The target is an 8-oxo-dGTP diphosphatase, or possibly one domain of it, from a Candidatus Bathyarchaeota archaeon. The binder is a nanobody, numbered sequentially along its chain.

Target: MPSTVPIPMITVAGGIIQKDDKILIAQRHRDDTHGLKWEFPGGTLKPDECGEDGVVREIMEELGIVVDVVCYYGSYTEPPLRILYYLLRYVSGEIRLTEHEQANWITKDELLDYDLLSGDLIIAQNLLSHPKNPLSR

Starting nanobody: EVQLVESGGGLVQPGGSLRLSCAASGGINVIRFVGWFRQAPGKEREFVAAIESKEGVLAYADSVKGRFTISADNSKNTAYLQMNSLKPEDTAVYYCAKLIYNVLVDWGQGTLVTVSS

The target's site includes a polar loop from His29 to His34, an acidic helix bearing Glu58 and Glu61, and hydrophobic residues such as Ile10, Leu81 and Leu117. All structures and outcomes here are computed, with no affinity measurements behind them.

## Mutant 1

Glu52Asp in CDR2 with Asn102Gly in CDR3 ranks lower than the start. Originally, Glu52 rests on target Thr44, while Asn102 lies against target Leu117 and hydrogen-bonds to Asp120. Both side chains shrink, but the mutant has no reliable pose to show which loss matters.

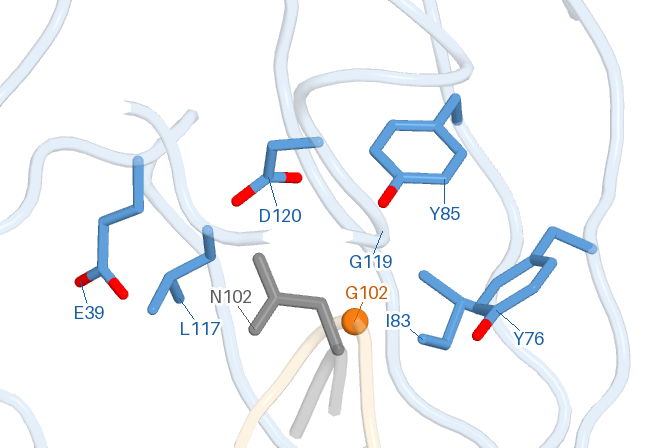
Asn102Gly near target Leu117 and Asp120, with the old side chain gray, the new orange and target residues blue. The close-ups each come from a single predicted structure, whose polar contacts are dashed; some don't hold up in repeat predictions, and the text doesn't count them.

## Mutant 2

Asn102Glu alone is predicted to be deleterious. Its placement is uncertain, though replacing a hydrogen-bonding amide with an acid beside target Asp120 could cause repulsion.

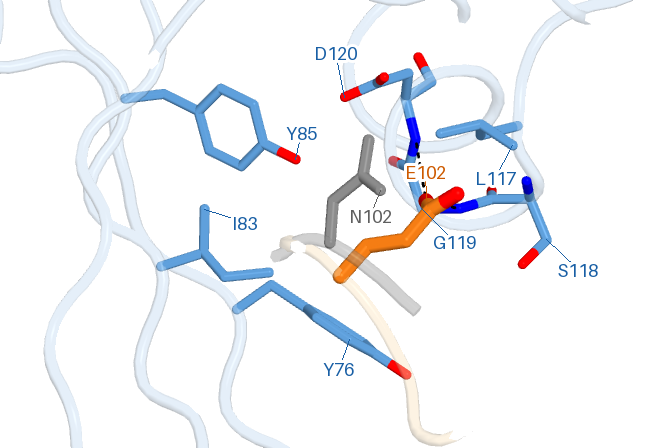
Asn102Glu with target Leu117, Ser118 and Asp120.

## Mutant 3

Glu52Arg with Asn102Leu ranks far lower. Arginine reverses the charge beside target Thr44, and leucine cannot hydrogen-bond to target Asp120. Without a dependable pose, either could be responsible.

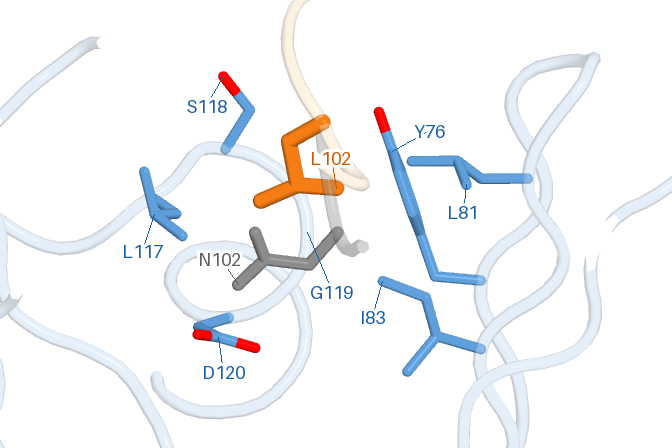
Asn102Leu among target Tyr76, Leu117 and Asp120.

## Mutant 4

Phe33Ser, Lys54Asn and Ile100Trp, one in each CDR, are strongly disfavored by the calculation. They remove a ring lying on target Ile10 and Leu81, give up salt bridges to target Glu58, Glu61 and Glu99, and add bulk by target Thr33, His34 and Leu117. No convincing complex emerges to separate these effects.

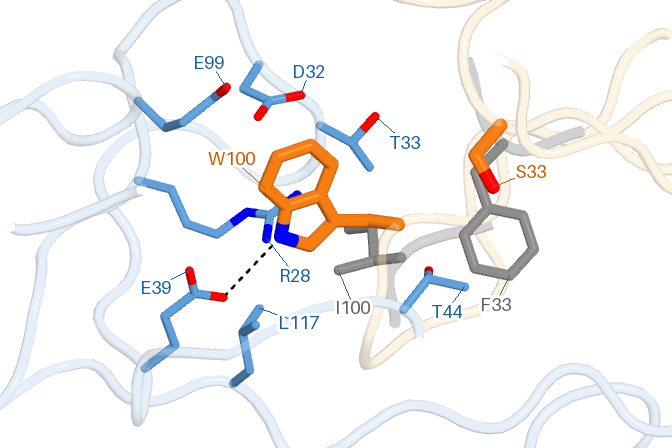
Ile100Trp and Phe33Ser with target Arg28, Thr33 and Leu117.

## Mutant 5

Leu104Asp with Val105Ala, both in CDR3, ranks higher and becomes the best design so far. Leu104 has no consistent partner, whereas Asp104 meets target His34 and hydrogen-bonds to the side chain and backbone of Ser118. Ala105 gives up valine's faint touch on His34, and binder Lys98 gains a salt bridge to target Asp32. The new polar anchor is a plausible cause, although the substitutions are not tested separately.

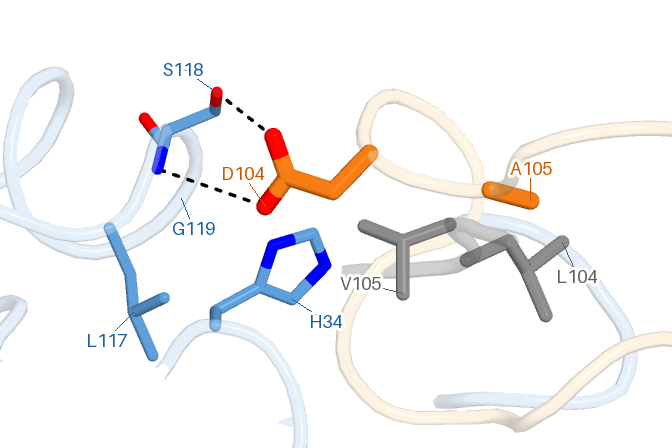
Leu104Asp and Val105Ala by target His34 and Ser118, with the old binder overlaid on the new pose.

## Mutant 6

Predicted affinity is lower with Arg32Tyr in CDR1 and Glu55Arg in CDR2. Tyr32 loses arginine's salt bridge to target Glu99. Arg55 gives up pairing with target Lys46 and Arg57 for Glu58 and Glu61, and now sits near the like charge of Arg57. Binder Lys54 loses its bridges to those same glutamates, suggesting that the two cations compete.

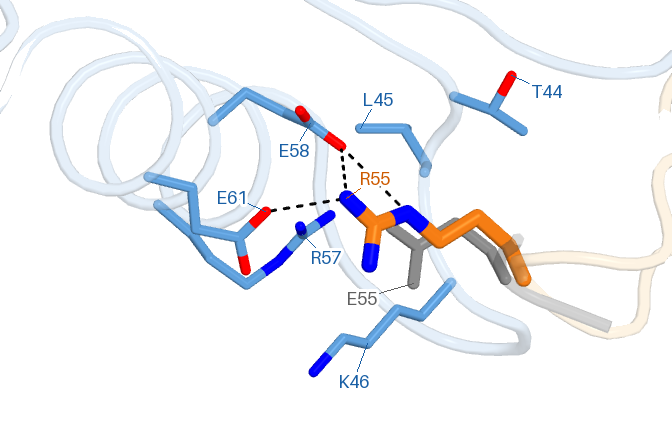
Glu55Arg amid target Lys46, Arg57, Glu58 and Glu61.

## Mutant 7

With Phe33Trp and Asp104Arg, the nanobody is much less likely to bind, by the model. Tryptophan may crowd target Ile10 and Leu81, and arginine cannot accept hydrogen bonds from target Ser118 as aspartate can. The pose is too uncertain to confirm either idea.

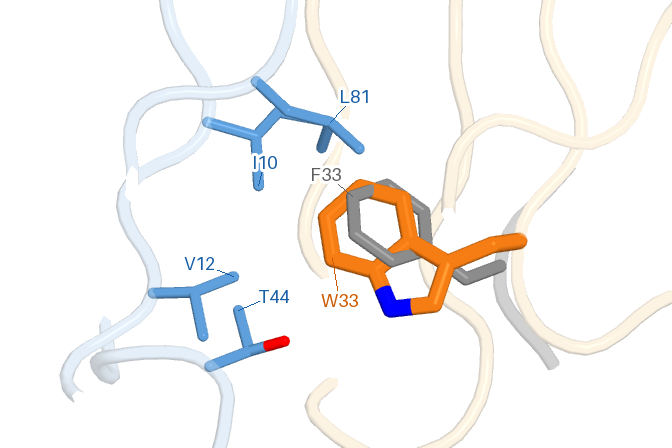
Phe33Trp beside target Ile10, Val12 and Leu81.

## Mutant 8

Gly56Leu in CDR2 with Tyr101Asn in CDR3 is predicted to be neutral and is not kept. Leu56 only grazes target Pro47. In the best design so far, Tyr101 lies against target Tyr76, Ile83, Leu117 and Gly119, hydrogen-bonding to Tyr85 and Asp120. Asn101 instead meets target Val12 and Gly43 and bonds to the Gly42 backbone, which may compensate.

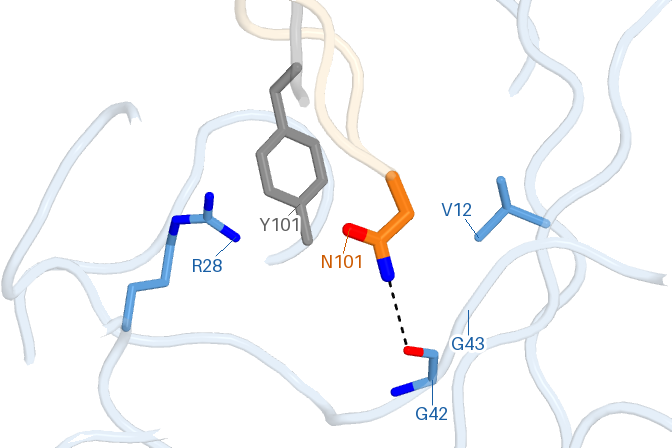
Tyr101Asn near target Val12, Gly42 and Gly43, with the old binder superposed on the new pose.

## Mutant 9

Phe33Leu with Asn102Gly is favored by the calculation, and both are carried forward. Leu33 keeps target Leu81 but leaves Ile10. Asn102, by now resting on target Glu78, gives way to a glycine that makes a backbone-to-backbone hydrogen bond with target Gly119. Binder Val103 also settles onto target His34 and Leu117. Glycine may let the loop approach more closely, but it also appears in the lower-ranked mutant 1, so context seems to matter.

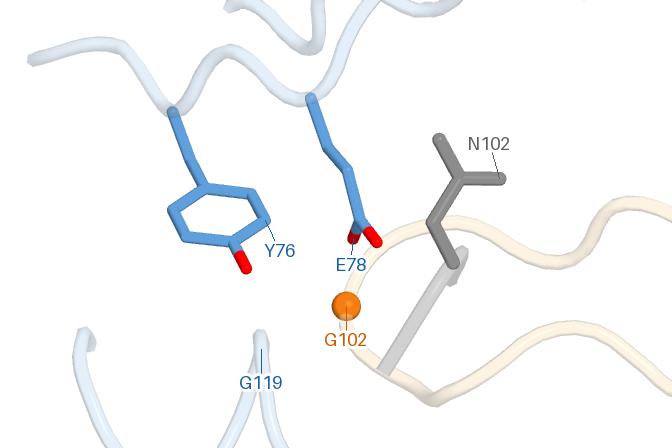
Asn102Gly with target Tyr76, Glu78 and Gly119, the old binder laid over the new pose.

## Mutant 10

Asp106Ser, late in CDR3, leaves predicted affinity about the same. Either side chain only brushes target Thr33 and His34, so the charge appears to matter little at this stage. Aspartate stays.

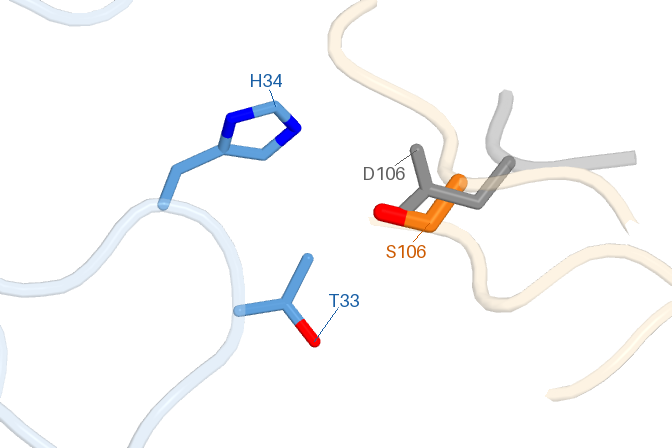
Asp106Ser next to target Thr33 and His34.

## Mutant 11

Ile100Thr in CDR3 is predicted to be beneficial and is adopted. Isoleucine packs against target Thr33, His34 and Leu117. Threonine keeps His34 and hydrogen-bonds to Thr33, while the backbone of binder Gly102 gains a bond to target Tyr76. A smaller branched residue with a hydroxyl seems better matched to this polar loop.

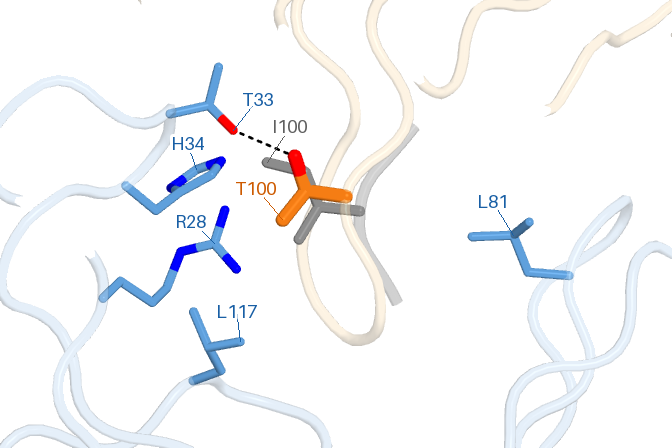
Ile100Thr with target Thr33, His34 and Leu117.

## Mutant 12

Ala50Ser and Glu55Leu in CDR2, together with Tyr101Ser, rank far lower. Ser50 loses a light touch on target Pro80. Leu55 stays on target Thr44 and Lys46 without glutamate's salt bridges, and Ser101 still reaches target Val12 and Ile83 with much less surface. Binder Phe47, Lys54 and Val57 lose contacts with target Ile7, Glu58 and Ile10, respectively, suggesting a general loosening.

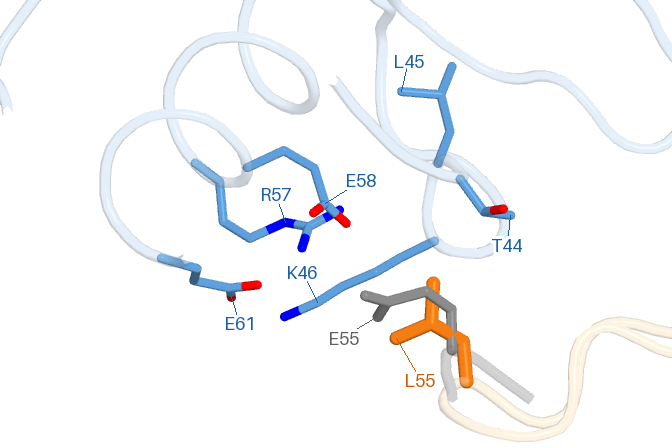
Glu55Leu near target Thr44, Lys46 and Arg57.

## Mutant 13

Leu58Thr in CDR2 ranks about level, so leucine remains. Neither residue engages the target consistently, and small packing losses elsewhere have no evident cost.

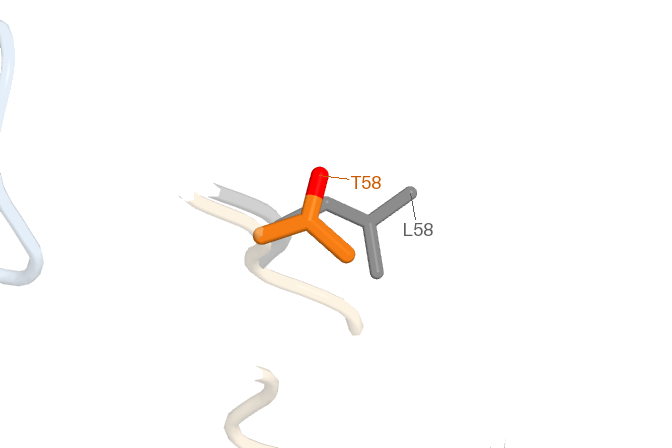
Leu58Thr, with no target residue close enough to draw.

## Mutant 14

Predicted affinity is much lower for Ile51Trp in CDR2 with Gly102Leu. Position 51 barely reaches target Ile10 either way. Leu102 rests on target Glu78 and loses glycine's backbone bonds to Tyr76 and Gly119, while binder Ile28 leaves target His29 and Asp31. A side chain at 102 may displace the loop, though the bulky tryptophan could also contribute.

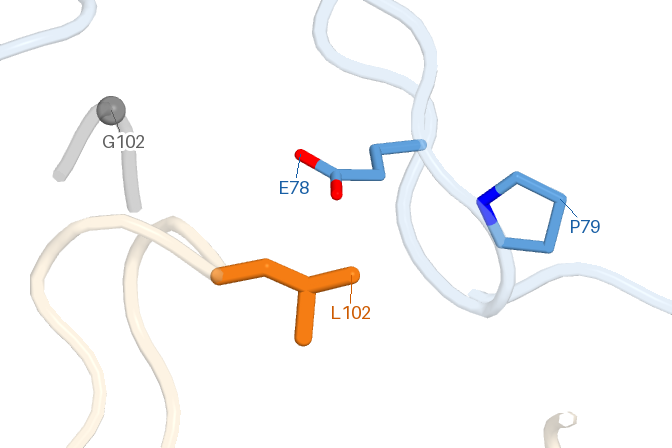
Gly102Leu by target Glu78 and Pro79, with the old binder overlaid on the new pose.

## Mutant 15

Glu55Val, with Leu99His and Val103Gly in CDR3, is more likely to bind, by the model, and becomes the best design so far. Val55 still covers target Thr44 and Lys46, shedding both glutamate's salt bridges and its like-charge approach to Glu58 and Glu61. His99 keeps target Pro80 but not Leu81, and Gly103 leaves target His34 and Leu117. Binder Glu52 and Lys98 gain hydrogen bonds to target Thr44 and Thr33, respectively. Charge removal alone is a doubtful explanation, since mutant 12 also removes it.

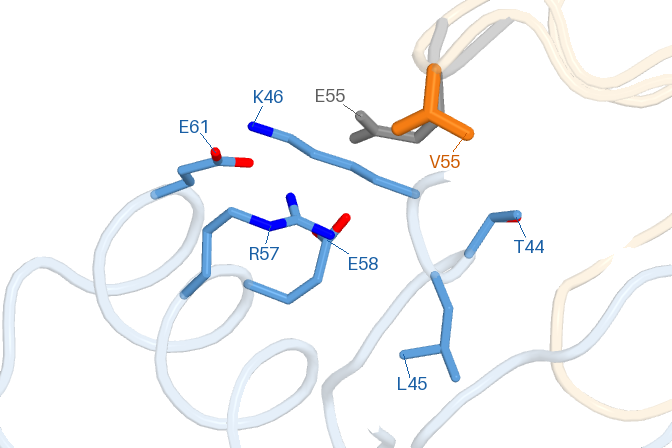
Glu55Val with target Thr44, Lys46, Glu58 and Glu61.

## Mutant 16

Val30Leu in CDR1 with Glu52Asp is predicted to be neutral and is set aside. Position 30 has no lasting target contact in either form. The shorter Asp52 retains the hydrogen bond to target Thr44 but leaves Ile10, which binder Leu33 now touches. Either acid seems to serve here.

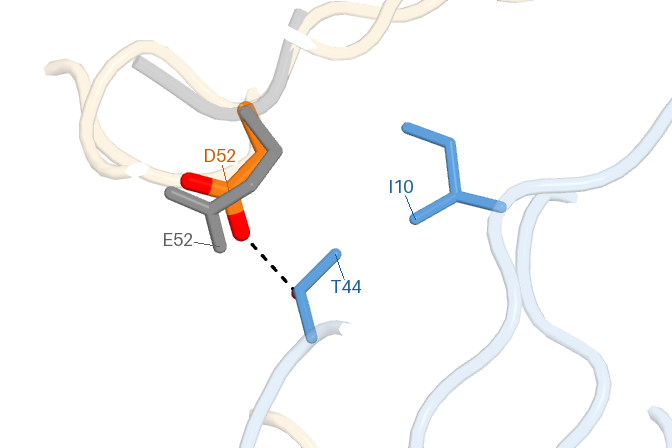
Glu52Asp beside target Ile10 and Thr44.

## Mutant 17

Lys98Leu, Thr100His and Tyr101Thr, all in CDR3, are disfavored by the calculation. Leu98 loses lysine's salt bridge to target Asp32 and hydrogen bond to Thr33. His100 bonds to target Arg28 and Thr33 but leaves Leu117, while Thr101 keeps tyrosine's partners, target Val12 and Gly43. Binder Asp104 ends up near the like charge of target Glu78. Poorer charge matching may outweigh the new bonds.

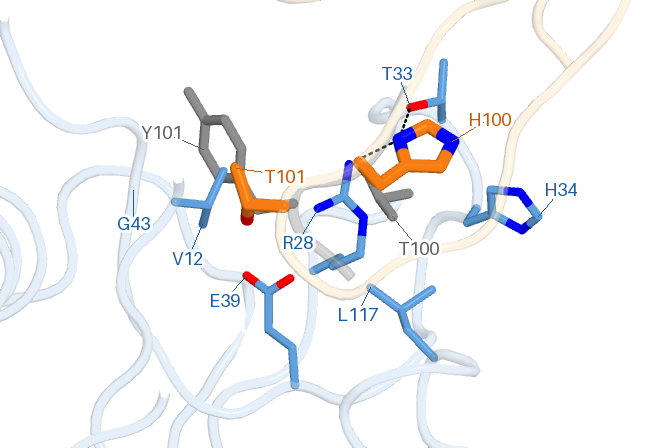
Thr100His and Tyr101Thr with target Val12, Arg28 and Thr33.

## What the target wants

The best design overall is mutant 15, which ranks far higher than the start. It carries Phe33Leu, Glu55Val, Leu99His, Ile100Thr, Asn102Gly, Val103Gly, Leu104Asp and Val105Ala, and its interface is modelled with confidence.

Final nanobody: EVQLVESGGGLVQPGGSLRLSCAASGGINVIRLVGWFRQAPGKEREFVAAIESKVGVLAYADSVKGRFTISADNSKNTAYLQMNSLKPEDTAVYYCAKHTYGGDADWGQGTLVTVSS

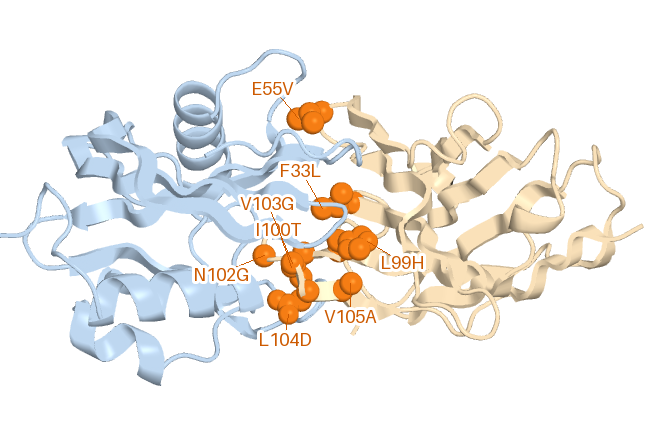
The final complex, with the target pale blue, the binder pale orange and substituted side chains as orange spheres.

The predictions favor a compact, polar CDR3. Threonine at 100, against the target's Thr33 and His34, is the only gain isolated by a single substitution. Within combinations, they favor glycine at 102 for a backbone bond to target Gly119, aspartate at 104 for target Ser118, and keeping Lys98 opposite target Asp32.

Elsewhere, the favored design places Leu33 on target Leu81, an acid at 52 on target Thr44, and Val55 over target Thr44 and Lys46. It retains Arg32 for target Glu99 and Lys54 for target Glu58 and Glu61. Binder Ile28 lies along the target's polar loop, while Phe47, Val57 and Ala59 cover the target's nonpolar Ile7, Pro47 and Ile10, respectively.

The calculations argue against glutamate at 102 and, less certainly because other substitutions accompany them, against leucine there, tryptophan at 33, 51 or 100, and arginine at 52, 55 or 104.